# Antibody substitutions against ribonuclease P protein component 2

The surface covered by this antibody Fv lay on ribonuclease P protein component 2 from a Candidatus Bathyarchaeota archaeon. It took in arginine-bearing helices, an acidic strand with its adjoining loop, and a hydrophobic C-terminal tail.

Target sequence: MPKPAGNNRKKPEKTKPRLHSPRCLPSQERKRLPQRIRRRYIAVKIDGNHPFNGKTLQDAVWNNMLRLFGEYGASQAELFLVEYDPERQQAIFCCSHKSLDLVKASIVATTKIGEEKTAIHILRVSGTLKSLRRKIQTIFL

Starting antibody: VH: QVQLQESGPGLVKPSETLSLTCAVSGYSIEDIYLLGWIRQPPGKGLEWIGSIYDSGTTYYNPSLKSRVTISVDTSKNQFSLKLSSVTAADTAVYYCAGIGGVLPRHQNWGQGTLVTVSS VL: QSVLTQPPSVSAAPGQKVTISCSGSSSNIGSHHVSWYQQLPGTAPKRLIYDNKYRSSGIPDRFSGSKSGTSATLGITGLQTGDEADYYCGTNDSSGNVVFGGGTKLEIK

Modelled complex:
Amino acid sequence: MPKPAGNNRKKPEKTKPRLHSPRCLPSQERKRLPQRIRRRYIAVKIDGNHPFNGKTLQDAVWNNMLRLFGEYGASQAELFLVEYDPERQQAIFCCSHKSLDLVKASIVATTKIGEEKTAIHILRVSGTLKSLRRKIQTIFL
Amino acid sequence: QVQLQESGPGLVKPSETLSLTCAVSGYSIEDIYLLGWIRQPPGKGLEWIGSIYDSGTTYYNPSLKSRVTISVDTSKNQFSLKLSSVTAADTAVYYCAGIGGVLPRHQNWGQGTLVTVSS
Amino acid sequence: QSVLTQPPSVSAAPGQKVTISCSGSSSNIGSHHVSWYQQLPGTAPKRLIYDNKYRSSGIPDRFSGSKSGTSATLGITGLQTGDEADYYCGTNDSSGNVVFGGGTKLEIK
């Protein structure tokens, strides 16, 4: 059984994705004085038989990113799961603007999560959460 | 965990202005999509007073529109209601409520505060 | 009175199922999503259902919602004594107003 070339067991990226990251919230965007980071927000629909927890969903996308683009590519993405609604099967990811295509590719590469046949469809990409809210949200208090 | 809490005088005299504040904790008010005030006269149903969206757009119940002002103070993480020229008909439990986050899955209500309009 | 019409009360025994209707018009329920609220005695309302059929966080699957035409329905199965409460439907109208039903008192037994 051949070992992959250059394969060392590596710990997950220290800035691993987290549910509801403060870095991706509008209030944190307003407080940033350095302008080195622009964000992109990606609304998705999960097409599968049952909901997963947020960690499982995020790990699936993260692992696809590692496979497709390696640890350096994945670490540059700053992928975060901003919000997840398992009842509606919808989620919002956040990433750096420079890694948008890499993250989109990793999302759409999903065909299974665990043993469950699962597809993830991109609904909308936006530079702001406000724009996403108007496109994906029905409005009632 | 997002929490909303109403505060203000429990007793207001007729013709004066009812003024309430909703304090938001556990979350920045800038991240909340929709905030609203709802009231409930004792033993009666729910009546929407007005709402404010993160865009600043406001909607008011037409029956109250001439008397109501809703505003947000982001520096204090607070949301407020003013209802002018009150009468006994404005006696009710007043609730603030909001939808936190981008997706509408989570909605939170305050515990409510009774405001009595009486001489 | 209320823009949305609900029965004033319904009753059933523990373990049974009930439905609560909410009737409106083409300008509200017919064109907009419906939410359902539970108000236990002495407490604030809690949203059970949003966007016609999705359960809010922490709401068990014995609560369900549906919408057809200008009417909406809340279903509750496996009734428990703790379900005794007032239930309200709510939606928007075409002018952006929020409208509620008059409420339905659910009595167990």

Numbering is sequential along each chain and follows no antibody scheme. At the start, heavy-chain acidic residues paired with target R30 and R133, heavy-chain CDR3 lay along target E83–D85, and light-chain CDR2 met target E87 and R88. Both chains touched the target's tail at F140 and L141.

All structures and binding outcomes here came from computation rather than experiment. Each mutant was built on, and compared with, the best design so far, called the baseline.

## 1. Heavy-chain Y33→L/Y53→R

Heavy-chain Y33 in CDR1 rested against target R133, while Y53 in CDR2 had no steady contact. Predicted binding was essentially unchanged, and neither substitution was kept. Leucine still lay against R133, which the new arginine only grazed, suggesting that this contact did not require an aromatic ring.

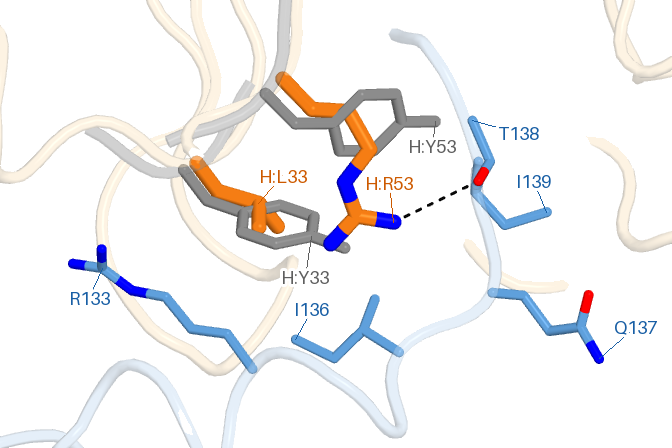
Heavy-chain Y33→L/Y53→R beside target R133 and I136–I139, with old side chains in gray, new ones in orange and target residues in blue. Only one of the repeated predictions is pictured each time, with dashes for its possible hydrogen bonds; the description keeps to bonds found in a majority of the models.

## 2. Heavy-chain G100→I

Heavy-chain G100 in CDR3 made no lasting contact with the target. The mutant ranked higher and became the baseline. Isoleucine made none either, although heavy-chain E30 gained contact with target S27. The contacts did not clearly explain the gain; replacing a flexible glycine may have steadied the loop.

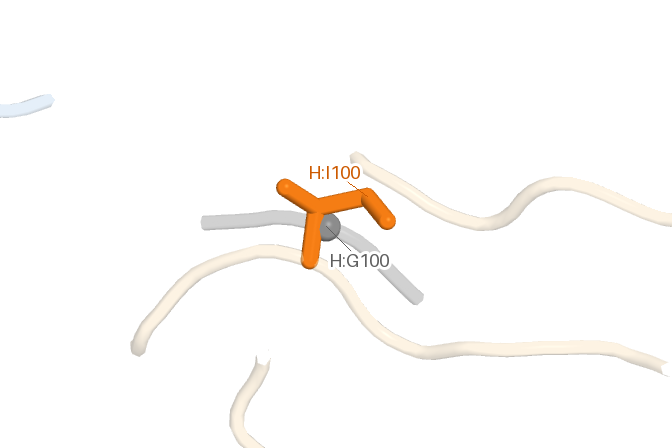
Heavy-chain G100→I, with no target residue close enough to draw.

## 3. Heavy-chain D31→F

In CDR1, heavy-chain D31 touched target L25 and hydrogen-bonded to the side chain and backbone of S27. This mutant came out behind in the prediction and was dropped. Phenylalanine lay against target P26 and S27, and its backbone bonded to R133, but the S27 hydrogen bonds disappeared. Heavy-chain E30 also lost target S27 and its salt bridge to R30. Nonpolar contact apparently could not replace that polar network.

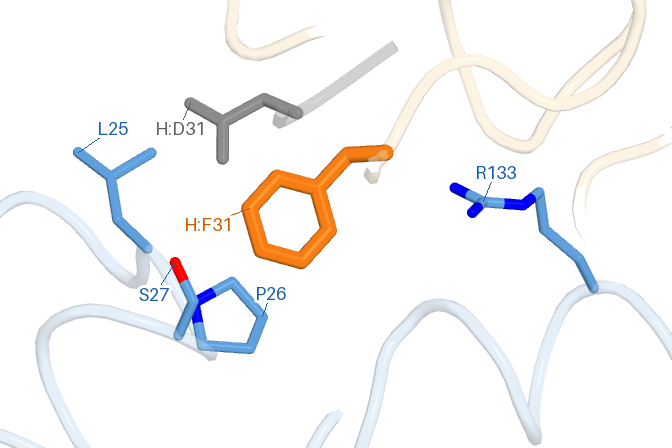
Heavy-chain D31→F with target L25, P26, S27 and R133.

## 4. Heavy-chain L34→A/light-chain G96→K

Heavy-chain L34 in CDR1 touched target L141, whereas light-chain G96 in CDR3 had no stable partner. Predicted binding improved, and both substitutions were carried forward.

Alanine met target F140, and lysine lay along I139. Heavy-chain I38 and S51 also closed around F140, while heavy-chain Y53 hydrogen-bonded to its backbone. The smaller residue may have opened a pocket for the ring while lysine supported the tail, but their contributions were not separated.

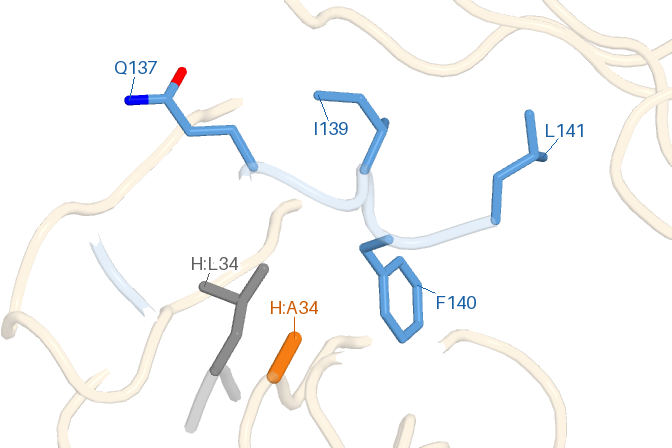
Heavy-chain L34→A with target Q137, I139, F140 and L141.

## 5. Heavy-chain Y27→E/light-chain T91→I

Heavy-chain Y27 in CDR1 leaned on target L25, and light-chain T91 in CDR3 brushed L141. The pair ranked lower and was discarded. Neither new residue held a target contact. Light-chain S35 and R47 lost target L141, and heavy-chain E30 lost S27. Either uncovering hydrophobic L25 or disturbing the tail could have been responsible.

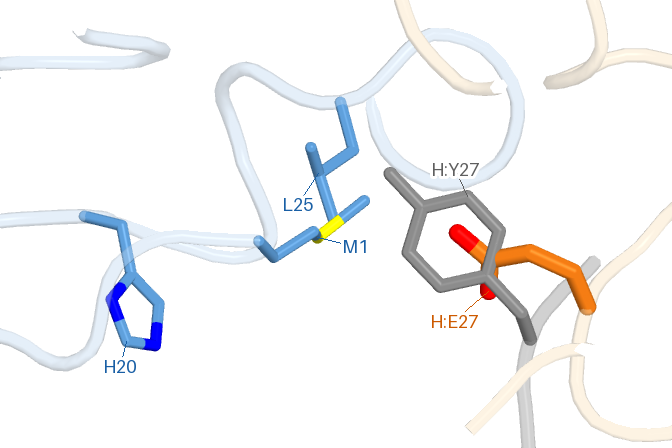
Heavy-chain Y27→E with target M1, H20 and L25.

## 6. Light-chain N92→S

Light-chain N92 in CDR3 sat against target I139. The mutant ranked about level, so the baseline stood. Serine only skimmed target I139 and L141, while heavy-chain V102 picked up target L132. Close contact from the asparagine therefore seemed dispensable.

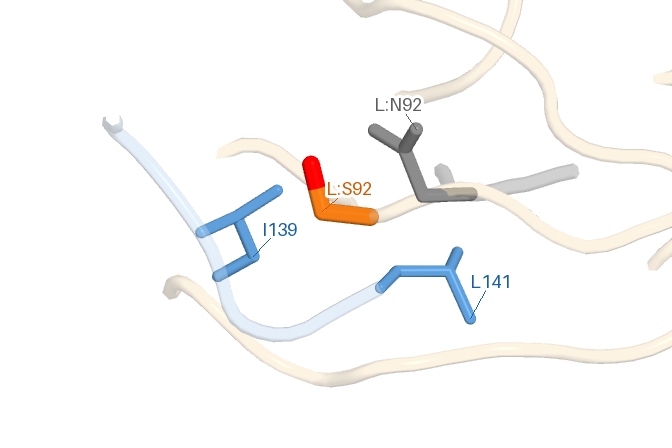
Light-chain N92→S with target I139 and L141.

## 7. Heavy-chain R105→A/light-chain N92→E

Heavy-chain R105 in CDR3 lay across target D85 and P86, and light-chain N92 touched I139. Together the substitutions reduced predicted binding, and neither was retained.

Alanine reached only D85, and glutamate made glancing contact with I139 and F140. Heavy-chain Q107 gained a hydrogen bond to the target F140 backbone, but heavy-chain E30 and D31 lost contacts, including the salt bridge to target R30. Removing positive charge beside an acidic strand was a plausible cause, though the glutamate could also have contributed.

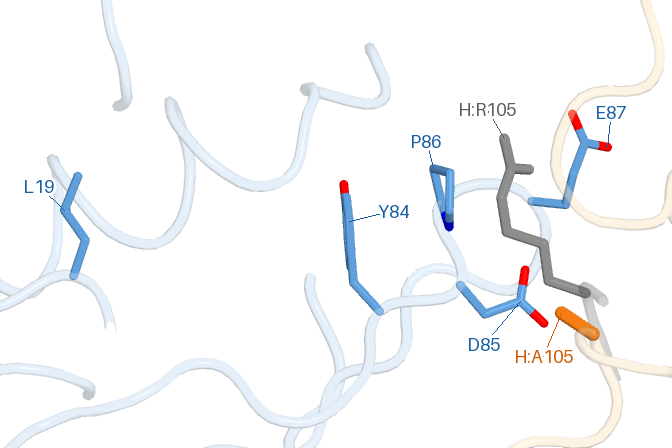
Heavy-chain R105→A with target L19 and Y84–E87.

## 8. Heavy-chain A97→G

At the base of CDR3, heavy-chain A97 touched target F140. The prediction showed little difference, and alanine stayed. Glycine scarcely reached the ring, but heavy-chain W109 now met it, perhaps making up for the missing methyl group.

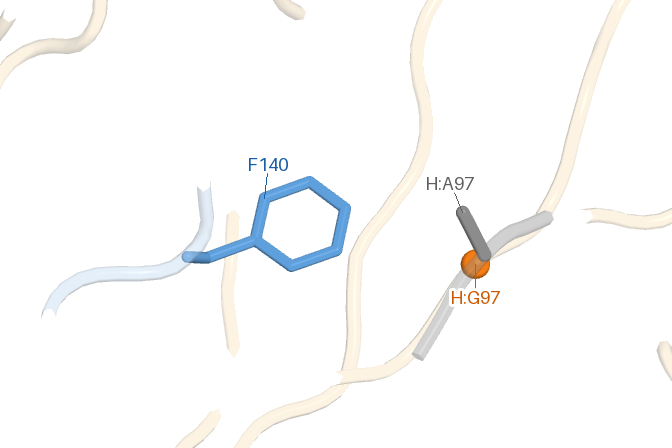
Heavy-chain A97→G with target F140.

## 9. Light-chain T91→F

Light-chain T91 had only marginal contact with target L141. Phenylalanine ranked lower and was not adopted. It found no steady partner, and heavy-chain I38, S51 and Y53 lost their hold on target F140. As in mutant 5, a larger, nonpolar residue here accompanied lost tail contacts, suggesting that bulk distorted the site between the chains.

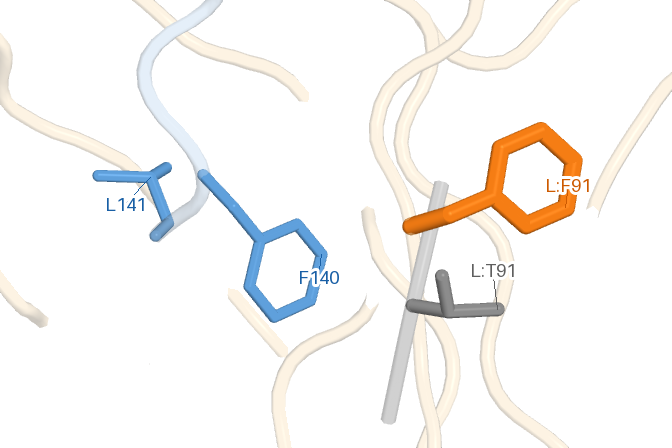
Light-chain T91→F with target F140 and L141.

## 10. Light-chain Y54→K/N92→L

Light-chain Y54 in CDR2 covered target E87 and R88, while light-chain N92 met I139. Predicted binding was sharply reduced, leaving the baseline in place. The antibody could not be placed reliably on the target, so contacts offered no explanation, and neither substitution could be singled out.

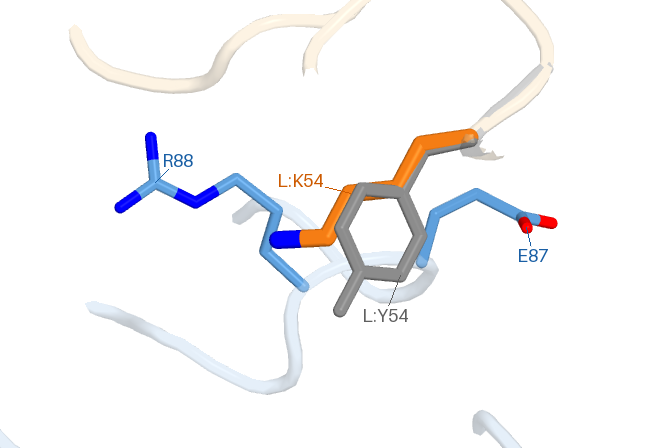
Light-chain Y54→K, laid onto the earlier design's pose, with target E87 and R88.

## 11. Heavy-chain Q107→H

Heavy-chain Q107 in CDR3 lay just within reach of target L141. The mutant came out roughly even and was set aside. Histidine pressed against L141 and hydrogen-bonded to its backbone, while light-chain S35 lost that same residue. The gain and loss may have cancelled.

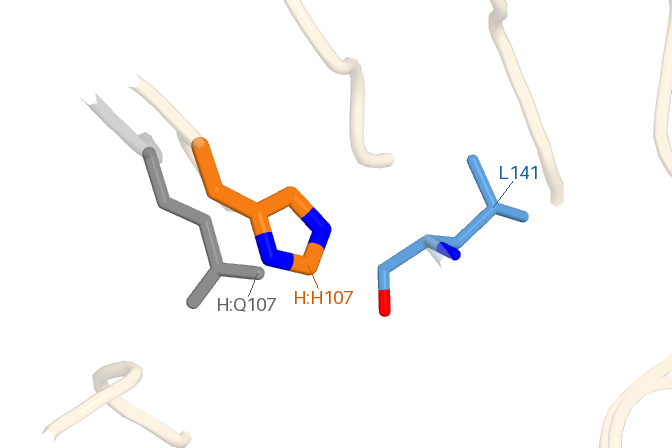
Heavy-chain Q107→H with target L141.

## 12. Heavy-chain P104→G/light-chain Y54→R

Heavy-chain P104 in CDR3 touched target R88 and T138, and light-chain Y54 lay over E87 and R88. This pair came out ahead in the prediction and entered the baseline.

Glycine had no steady contact, while arginine lay against E87 and hydrogen-bonded to its backbone. Target R88 gained a hydrogen bond from the heavy-chain L103 backbone and contact with light-chain D51, although some contacts with target I92 and L141 were lost. Glycine may have let CDR3 settle differently, and arginine probably suited the acidic E87, but neither was tested alone.

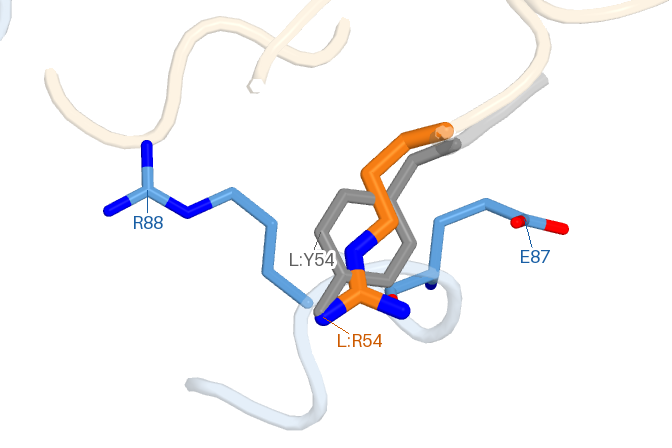
Light-chain Y54→R with target E87 and R88.

## 13. Heavy-chain D54→I

Heavy-chain D54 in CDR2 formed a salt bridge with target R133. The mutant ranked far lower and was rejected. No dependable model of the complex emerged. Since isoleucine cannot pair with arginine and nothing else was changed, the salt bridge was probably an important anchor.

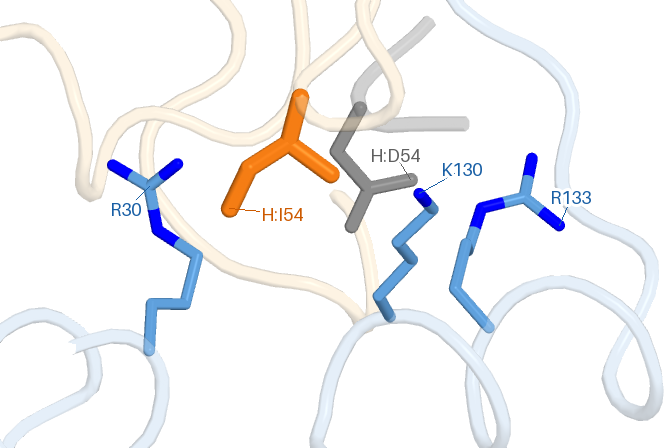
Heavy-chain D54→I with target R30, K130 and R133.

## 14. Light-chain Y50→F/R54→N

Light-chain Y50, a framework residue, touched target D85 and R88 and hydrogen-bonded to D85. Light-chain R54 held target E87. The mutant fell well behind in the prediction, and both substitutions were dropped.

The antibody shifted, with phenylalanine against target R88 and I139 and asparagine against R88. The hydrogen bonds to D85 and E87 vanished, as did the one between heavy-chain V102 and target T138. New heavy-chain contacts with target P26, K130 and Q137 apparently did not compensate. Losing the hydroxyl, the arginine or both may have released the acidic patch.

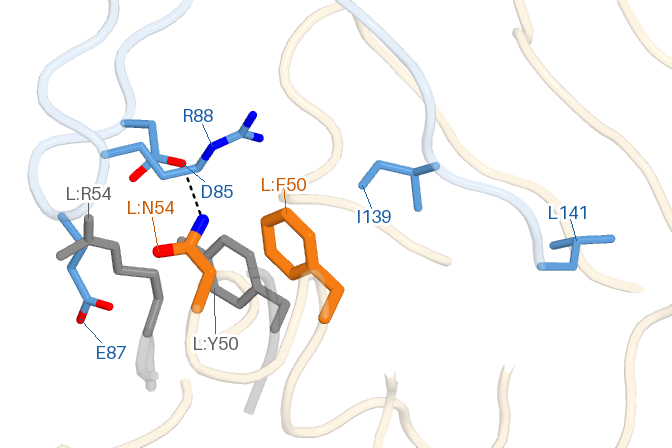
Light-chain Y50→F/R54→N with target D85, E87, R88, I139 and L141.

## 15. Light-chain D51→F

Light-chain D51 in CDR2 lay against target R88 and formed a salt bridge with it. Predicted binding was improved, and the substitution was kept. Phenylalanine maintained contact with R88 and also reached target T138. Aromatic rings can stack favorably against arginine, and this broader contact may have outweighed the lost charge pair.

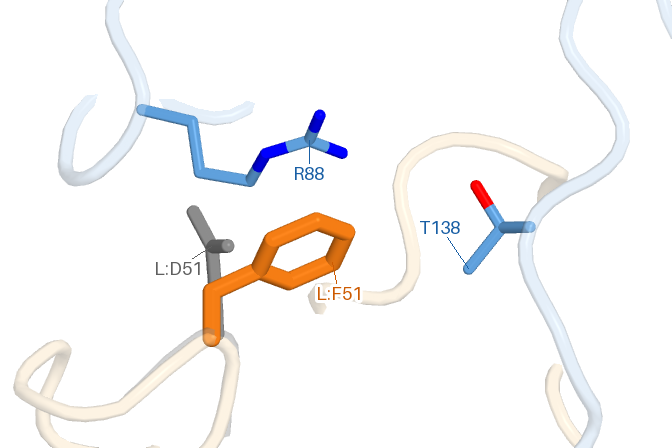
Light-chain D51→F with target R88 and T138.

## The resulting design

Mutant 15 was the best overall and ranked far higher than the starting antibody, with a confidently predicted interface. It carried heavy-chain L34→A/G100→I/P104→G and light-chain D51→F/Y54→R/G96→K.

Final antibody: VH: QVQLQESGPGLVKPSETLSLTCAVSGYSIEDIYALGWIRQPPGKGLEWIGSIYDSGTTYYNPSLKSRVTISVDTSKNQFSLKLSSVTAADTAVYYCAGIIGVLGRHQNWGQGTLVTVSS VL: QSVLTQPPSVSAAPGQKVTISCSGSSSNIGSHHVSWYQQLPGTAPKRLIYFNKRRSSGIPDRFSGSKSGTSATLGITGLQTGDEADYYCGTNDSSKNVVFGGGTKLEIK

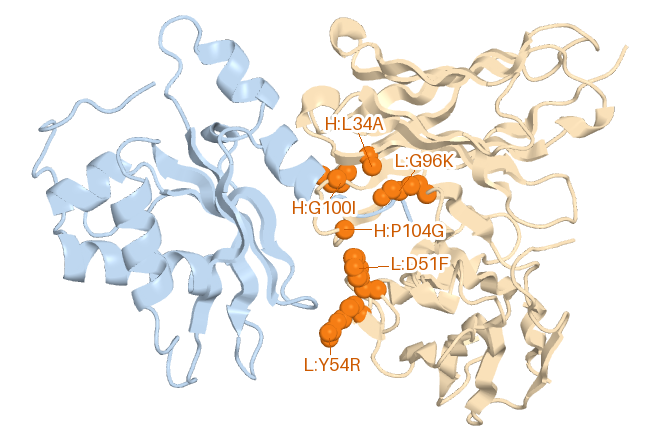
The whole final complex, with the target in pale blue, the antibody in pale orange and side chains that differ from the start as orange spheres.

## What this target wants from a binder

At the target's helices, the predictions favored acidic partners: heavy-chain D54 for R133, E30 for R30, and D31 for hydrogen bonds to S27. Target R88, by contrast, was better served by an aromatic ring at light-chain 51 than by a salt bridge.

Along the acidic strand and loop, they favored hydrogen-bond donors and positive charge: light-chain Y50 and heavy-chain R105 at target D85, and light-chain R54 at target E87. Heavy-chain V102 and L103 supplied nonpolar contact and backbone bonds to target E83. Isoleucine at heavy-chain 100 seemed to help indirectly.

For the tail, they favored a roomy, largely nonpolar pocket around target F140, lined by heavy-chain A34, I38, W48, A97 and I99, with light-chain K96 alongside target I139. The support for heavy-chain A34 and G104 and light-chain R54 and K96 came only from paired substitutions.

The predictions argued against hydrophobic replacements at heavy-chain 31 and 54, bulk at light-chain 91, and combinations that stripped polar partners from target D85 and E87.